Editing a minibinder against a Methanobacterium histidine kinase domain-containing protein

Target sequence: MAMIYEKLYQSPDLTHLNIKSYVESFVSNLFFLYGVETGTIQTQIEVSDIEMGIDTAIPLGLIINELVTNSLKYAFPEGAKEKKLKISLTKNGELFKLEIADNGVGILESELENPKTLGLQLVKNLVNQLNGTMNINVDNGTMVEVLFEELKYKKRI

Starting binder: QNFFSRRTRAAYRAMKEIFKEVGSEEALERVYDWLLDYLEAEGASEEELEELEELFERFRRSFRR

Here is the predicted structure of the unmutated complex.
């Protein structure tokens, strides 16, 4: 009885995803997909031990997919040294801050003006779904910052 | 792999990673419904929606015996 009740009450597992594990696994699978040799990119993943609802985690994963892919595919030309990639997700009050930063060549201004080629339009659309904002800073690499709040749990029925 | 759009493959990755965290078929179906609604709102073609459905069913089969 109590265990069944707890399962039914916790049936909304959809509201309590462990975000640290989610982000770490997502990034690891992207590295595997793009054939990144262990140790060739110094990777720093700093994710708060927080929980997040599925309606927020889905667009978050899509954003991470595009941004990390951009770094892995475009930031480091052949012969680049001391390659670094940072993925950070922190919560400050009700505000989440996602940071994805590399120390690569940086997004070209022509690419910033035409974001289709880097999937940035898709990221903008997803950030809008989160009612968030996105800022891109190009200074010794690319840093993308996404600020958002958790979506209302009952947006979809 | 060259069969599906980039957007659809990213959606597929998100489904897999959420399933790893929750391990629930209910969560998997919720993710799929979310992605369908999202792609429809973005103006996805019927072909792209069918791509997502095919990837979803492939994942369910590989997970289920």
């Amino acid at each position: 009885m109590a265990m069944i009740y707890e399962k039914l009450y916790q049936s909304p597992d959809l509201t309590h995803l462990n975000i640290k594990s989610y982000v770490e696994s997502f990034v690891s699978n992207l590295f595997f997909l793009y054939g990144v040799e262990t140790g060739t990119i110094q990777t720093q993943i700093e994710v708060s031990d927080i929980e997040m609802g599925i309606d927020t985690a889905i667009p978050l994963g899509l954003i991470i997919n595009e941004l990390v892919t951009n770094s892995l595919k475009y930031a480091f030309p052949e012969g680049a040294k001391e390659k670094k990639l940072k993925i950070s997700l922190t919560k400050n009050g009700e505000l989440f801050k996602l940071e994805i930063a590399d120390n690569g060549v940086g997004i070209l201004e022509s690419e910033l003006e035409n974001p289709k080629t880097l999937g940035l339009q898709l990221v903008k659309n997803l950030v809008n779904q989160l009612n968030g904002t996105m800022n891109i800073n190009v200074d010794n690499g690319t840093m993308v910052e996404v600020l958002f709040e958790e979506l209302k749990y009952k947006k979809r029925i | 792999q060259n069969f599906f759009s980039r957007r659809t493959r990213a959606a597929y990755r998100a489904m897999k990673e959420i399933f790893k965290e929750v391990g629930s078929e209910e969560a998997l179906e919720r993710v799929y419904d979310w992605l369908l609604d999202y792609l429809e709102a973005e103006g996805a073609s019927e072909e792209e929606l069918e791509e997502l459905e095919e990837l979803f069913e492939r994942f369910r089969r590989s997970f289920r015996r």

All structures and binding effects here are computed, not measured, and may be mistaken.

Problem 1. The starting binder is the first template. What do R6Y, R13M and S24D do to it?

Solution. They are predicted to weaken binding greatly. In the template's first helix, Arg6 forms a salt bridge with target Glu66, while Arg13 lies against target Phe26 and Leu30 and hydrogen-bonds to Asn65. Binder Ser24, in a loop, has no steady partner. The variant cannot be placed reliably; losing the arginines' polar links may contribute, but no edit is isolated.

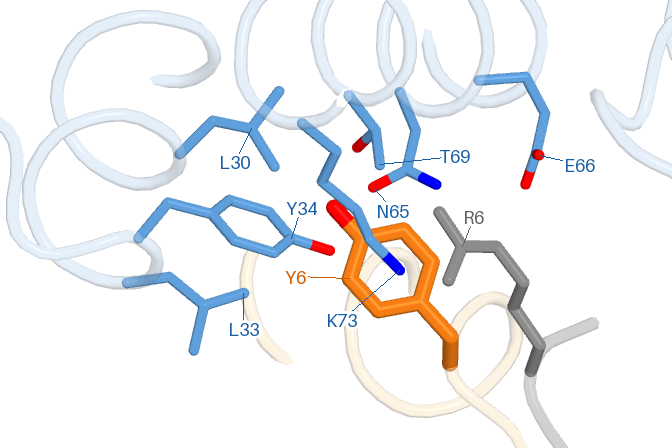
R6Y, overlaid on the template's pose near target Glu66 and Lys73, with the old side chain gray, the new one orange and target residues blue. Throughout, dashed lines are the polar contacts of just the one model drawn; the text counts only contacts that most of the models share.

Problem 2. How does the template respond to I18A and S24D?

Solution. Predicted binding weakens. Ile18, in the binder's first helix, nestles among target Leu17, Tyr22, Ile54 and Ile58. The variant's position is uncertain, but alanine probably leaves this hydrophobic patch underfilled. The new loop charge could also matter.

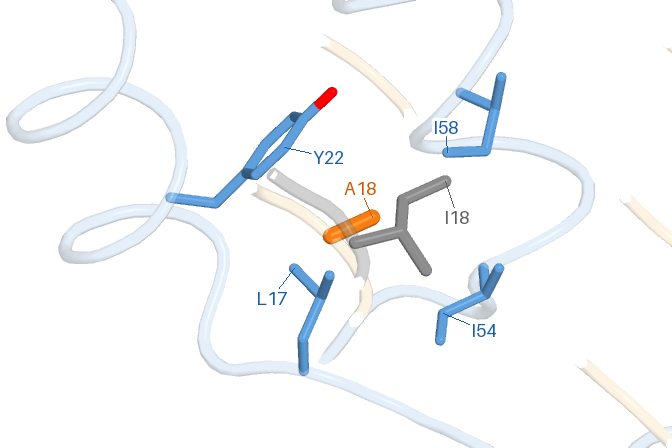
I18A among target Leu17, Tyr22, Ile54 and Ile58.

Problem 3. What follows from R6Y, K20R and E21L?

Solution. Predicted binding is essentially unchanged, so the template stays. Binder Tyr6 replaces the salt bridge with a hydrogen bond to target Glu66 and also meets Leu118 and Gly119. Binder Arg20, like the lysine before it, only grazes the target. Binder Leu21 touches target Leu17 and Tyr22 but gives up glutamate's hydrogen bonds to Ser21 and the Tyr22 backbone. Gains and losses may cancel.

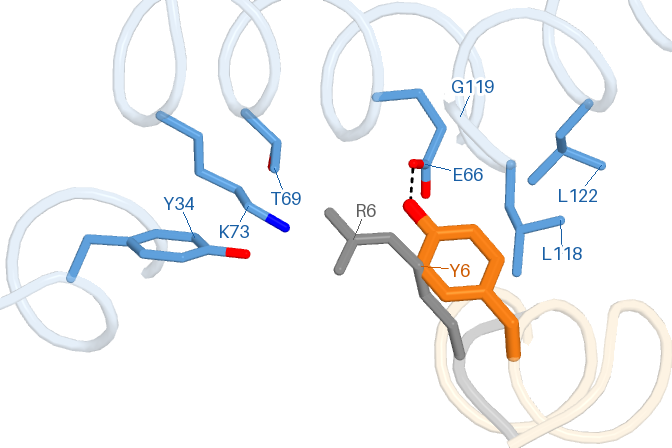
R6Y near target Glu66, Leu118 and Gly119.

Problem 4. What is the effect of R6K, R7L and E17Q?

Solution. The set is predicted to weaken binding. In the template, Arg6 pairs with target Glu66, Arg7 brushes target Leu122, and Glu17 rests on target Tyr22 and Phe26 while hydrogen-bonding to Ser25 and Asn29. Neutral glutamine may accept those bonds less well, though no dependable model of the variant confirms this.

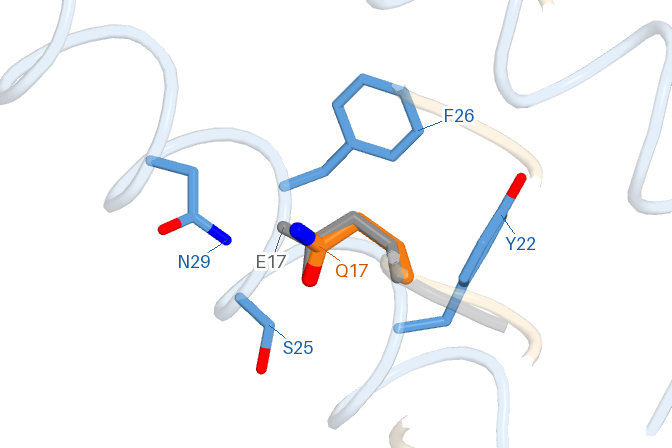
E17Q beside target Tyr22, Ser25, Phe26 and Asn29.

Problem 5. How does R6Y fare alongside A14L?

Solution. This pair is predicted to strengthen binding, and it becomes the template. Ala14, in the binder's first helix, touches only target Phe26, whereas leucine also reaches Tyr22, Ile58, Gly61 and Leu62. Binder Tyr6 hydrogen-bonds to target Asn65 and Glu66. Filling a hydrophobic hollow is a plausible explanation, although Leu14 is not tested alone.

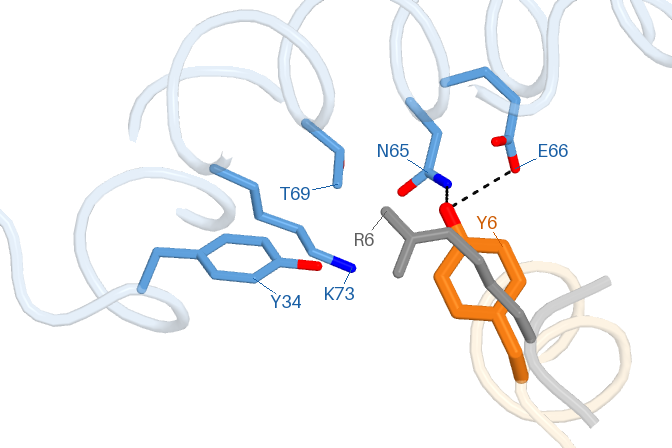
R6Y near target Asn65 and Glu66.

Problem 6. What happens with A27F and V31Y, both in the binder's second helix?

Solution. Predicted binding falls sharply. Binder Ala27 only skims target Ile54, while Phe27 presses on Ile54 and Ile58. Binder Tyr31 keeps valine's contact with target Ile58 but loses Ile54. The binder shifts, and its Arg13 parts from target Phe26, Leu30 and Asn65. The rings together seem too bulky for this space.

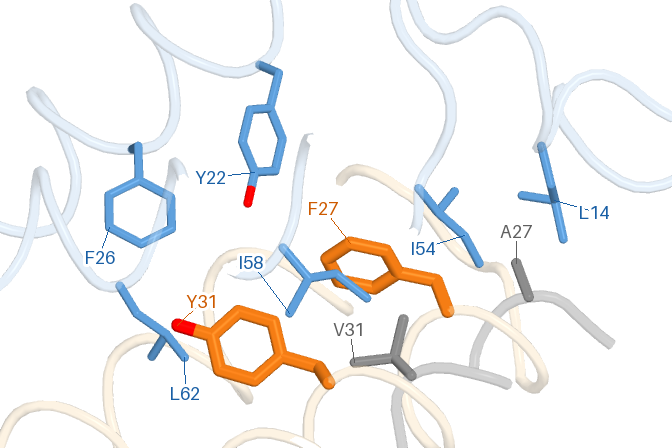
V31Y and A27F near target Ile54 and Ile58.

Problem 7. What do E17Q, V31L and R60Y bring?

Solution. They are predicted to weaken binding substantially. Template Glu17 hydrogen-bonds to target Ser25 and Asn29, Val31 sits against target Ile54 and Ile58, and Arg60, in the third helix, has no lasting contact. The variant has no trustworthy placement. E17Q is shared with round 4, which casts suspicion on it without proving it responsible.

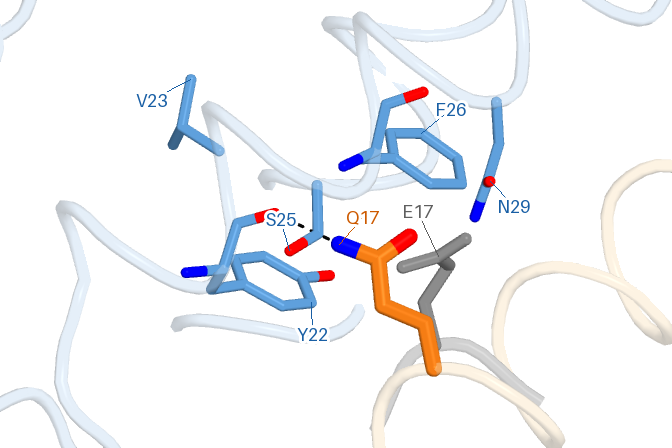
E17Q near target Ser25, Phe26 and Asn29.

Problem 8. How do L14Y, E21A and D33E change things?

Solution. A large loss of binding is predicted. Template Leu14 fills the hollow between target Phe26 and Ile58, Glu21 hydrogen-bonds to target Ser21, and Asp33 has no regular partner. The new arrangement is unresolved, but tyrosine may overfill the hollow, and alanine's side chain cannot hydrogen-bond.

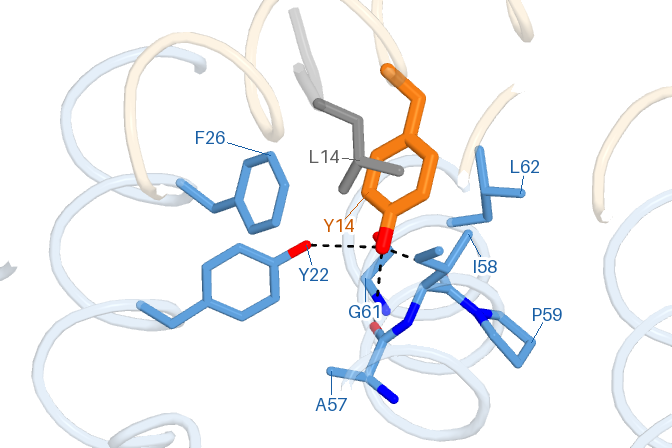
L14Y among target Tyr22, Phe26, Ile58 and Leu62.

Problem 9. What comes of R9M, E29M and D33V?

Solution. Binding is predicted to strengthen, and these edits enter the template. None of the replaced residues has a steady target contact, and neither does Met9 or Met29. Val33, in the binder's second helix, now meets target Tyr5 and Tyr9, and its backbone hydrogen-bonds to Tyr9. Binder Leu36 also reaches target Tyr5, while binder Arg13 moves to target Leu33. Replacing a charge with a nonpolar side chain may extend the interface onto these rings, though the credit belongs to the set.

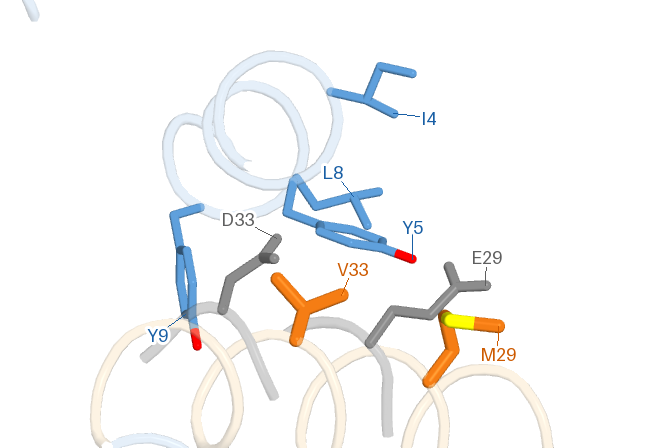
E29M and D33V near target Tyr5, Leu8 and Tyr9.

Problem 10. Where do L14M, V33I and Y38F lead?

Solution. Much weaker binding is predicted. Template Leu14 occupies its hollow, Val33 lies on target Tyr5 and Tyr9, and Tyr38 covers target Leu62, Leu122 and Leu126. The variant finds no reliable position, and the old contacts do not explain why such conservative edits cost so much. Exact shape may matter.

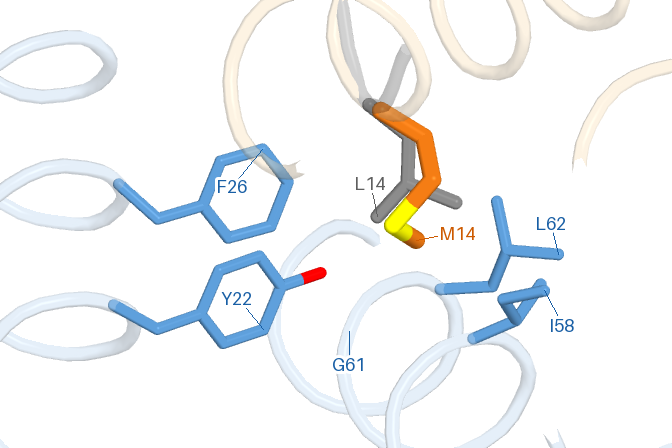
L14M among target Phe26, Ile58, Gly61 and Leu62.

Problem 11. What do I18A and S24D do to the current template?

Solution. Here they are predicted to weaken binding severely. Binder Ile18 contacts target Leu17, Tyr22 and Ile58, while binder Ser24 still lacks a steady partner. With the variant's placement unclear, lost hydrophobic bulk remains a likely but unproven cause.

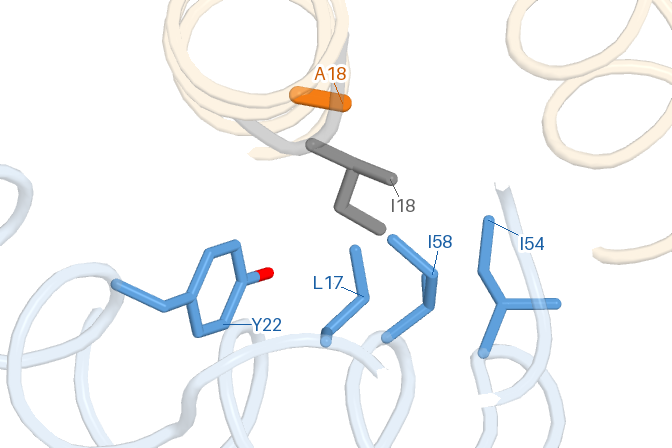
I18A near target Leu17, Tyr22 and Ile58.

Problem 12. What is the result of A27V, V33Y and Y38A?

Solution. Predicted binding drops steeply. Template Ala27 lightly touches target Thr15 and Ile54, Val33 meets target Tyr5 and Tyr9, and Tyr38 lies across target Leu62, Leu122 and Leu126. No convincing complex emerges. Alanine would probably uncover those leucines, and the larger side chains may crowd their sites.

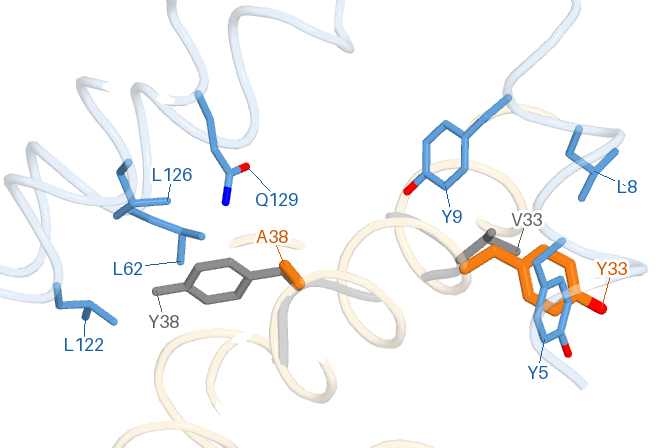
Y38A and V33Y, overlaid on the template's pose near target Tyr5, Tyr9, Leu62 and Leu122.

Problem 13. How do R13M, V22T and W34F perform together?

Solution. They are predicted to strengthen binding and are carried forward. Binder Arg13 touches only target Leu33, while Met13 adds Asn29 and Leu30. Binder Thr22 keeps valine's contacts with target Thr15 and Leu17. Binder Phe34 retains tryptophan's contacts with target Ile58, Pro59, Leu62 and Gln129, and adds Leu126. Elsewhere, binder Tyr6 moves to target Leu33 and Tyr34, and binder Arg7 forms a salt bridge with target Glu66. A better nonpolar fit may explain the gain. R13M also appears in round 1, so its value may depend on its surroundings.

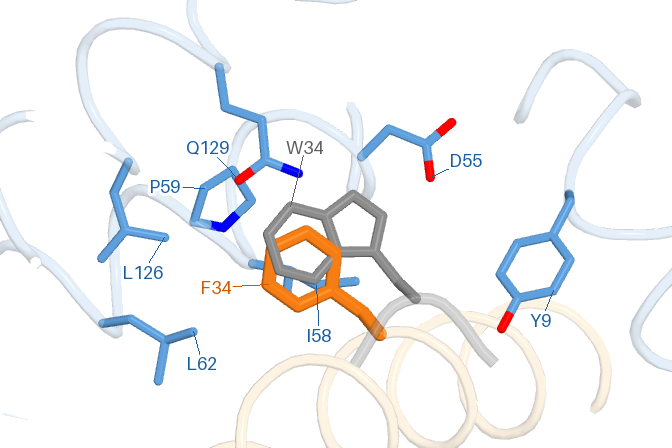
W34F among target Ile58, Pro59, Leu62, Leu126 and Gln129.

Problem 14. What do M9G, F34M and E42I produce?

Solution. Binding is predicted to weaken. Binder Met9 now rests on target Leu33, which glycine hardly reaches. Binder Met34 keeps target Ile58 and Pro59 but loses Leu62, Leu126 and Gln129. Binder Ile42 touches target Leu122, as glutamate does, and the whole binder shifts. A flexible chain may cover this surface less well than a ring, and glycine may loosen the first helix.

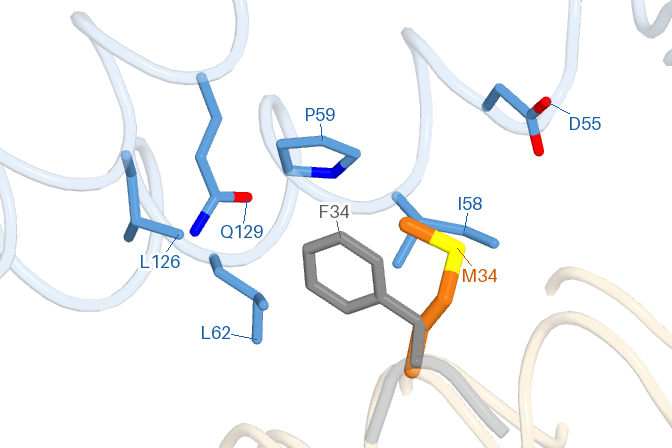
F34M near target Ile58, Pro59, Leu62 and Leu126.

Problem 15. How do I18A and S24D fare on this template?

Solution. The pair is again predicted to weaken binding greatly. Binder Ile18 sits against target Tyr22 and Ile58, and binder Ser24 just reaches target Thr15. The variant's position is once more uncertain. These edits set back all three templates that receive them, but their shares cannot be separated.

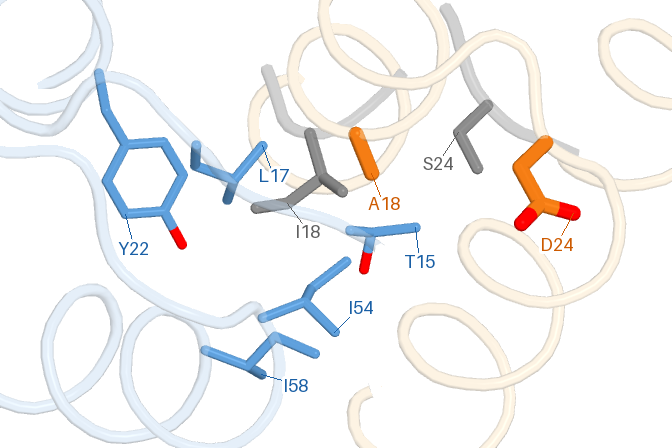
I18A and S24D near target Thr15, Tyr22 and Ile58.

Problem 16. What happens with A27S, R30M and E42Y?

Solution. A major weakening of binding is predicted. Template Ala27 fits against target Thr15 and Ile54, and Glu42 against target Leu122. Binder Arg30 forms a salt bridge with target Asp55 and hydrogen-bonds to the backbone at Leu8 and Ser11. Methionine can supply neither interaction, a likely cost, although the variant cannot be positioned with confidence.

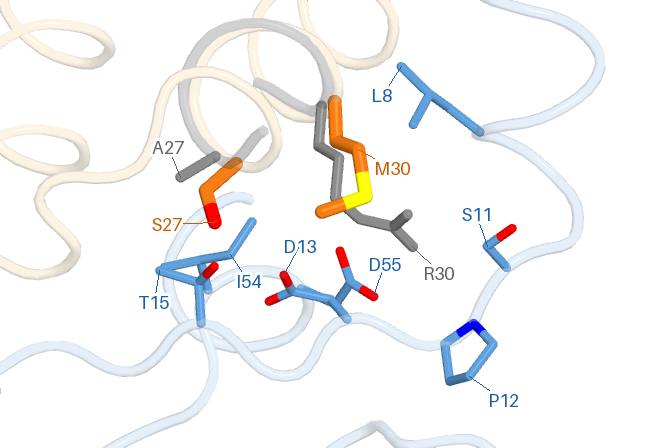
R30M and A27S, overlaid on the template's pose near target Leu8, Ser11, Ile54 and Asp55.

The best design comes from round 13 and is predicted to bind far more strongly than the start. It carries R6Y, R9M, R13M, A14L, V22T, E29M, D33V and W34F.

Final binder: QNFFSYRTMAAYMLMKEIFKETGSEEALMRVYVFLLDYLEAEGASEEELEELEELFERFRRSFRR

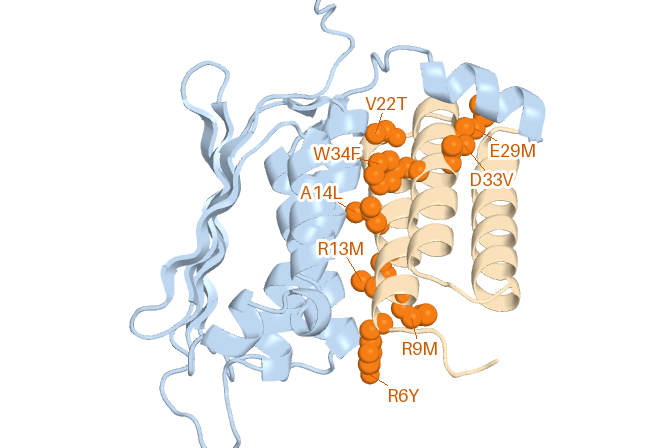
The final complex, with the target pale blue, the binder pale orange and side chains that differ from the start as orange spheres.

The predictions favor a closely fitted hydrophobic center against this target, though grouped edits leave each position's share uncertain. Binder Leu14 and Ile18 cover the patch around target Tyr22, Phe26 and Ile58, while the binder's aromatic Phe34 and Tyr38 cover target Leu62, Leu122 and Leu126. At the edges, binder Tyr6, Met9 and Met13 gather around target Leu33, and binder Met29 and Val33 meet target Leu8 and Tyr5. Binder positions 27 and 31 appear to need small, nonpolar side chains.

The favored designs also keep polar links: binder Glu17 to target Ser25 and Asn29, binder Glu21 to target Ser21, and binder Arg30 to target Asp55 and nearby backbone. The predictions argue against edit sets that put rings at binder positions 14, 27 or 31, shrink Ile18 or Tyr38, remove the ring at 34, or neutralize Glu17 or Arg30.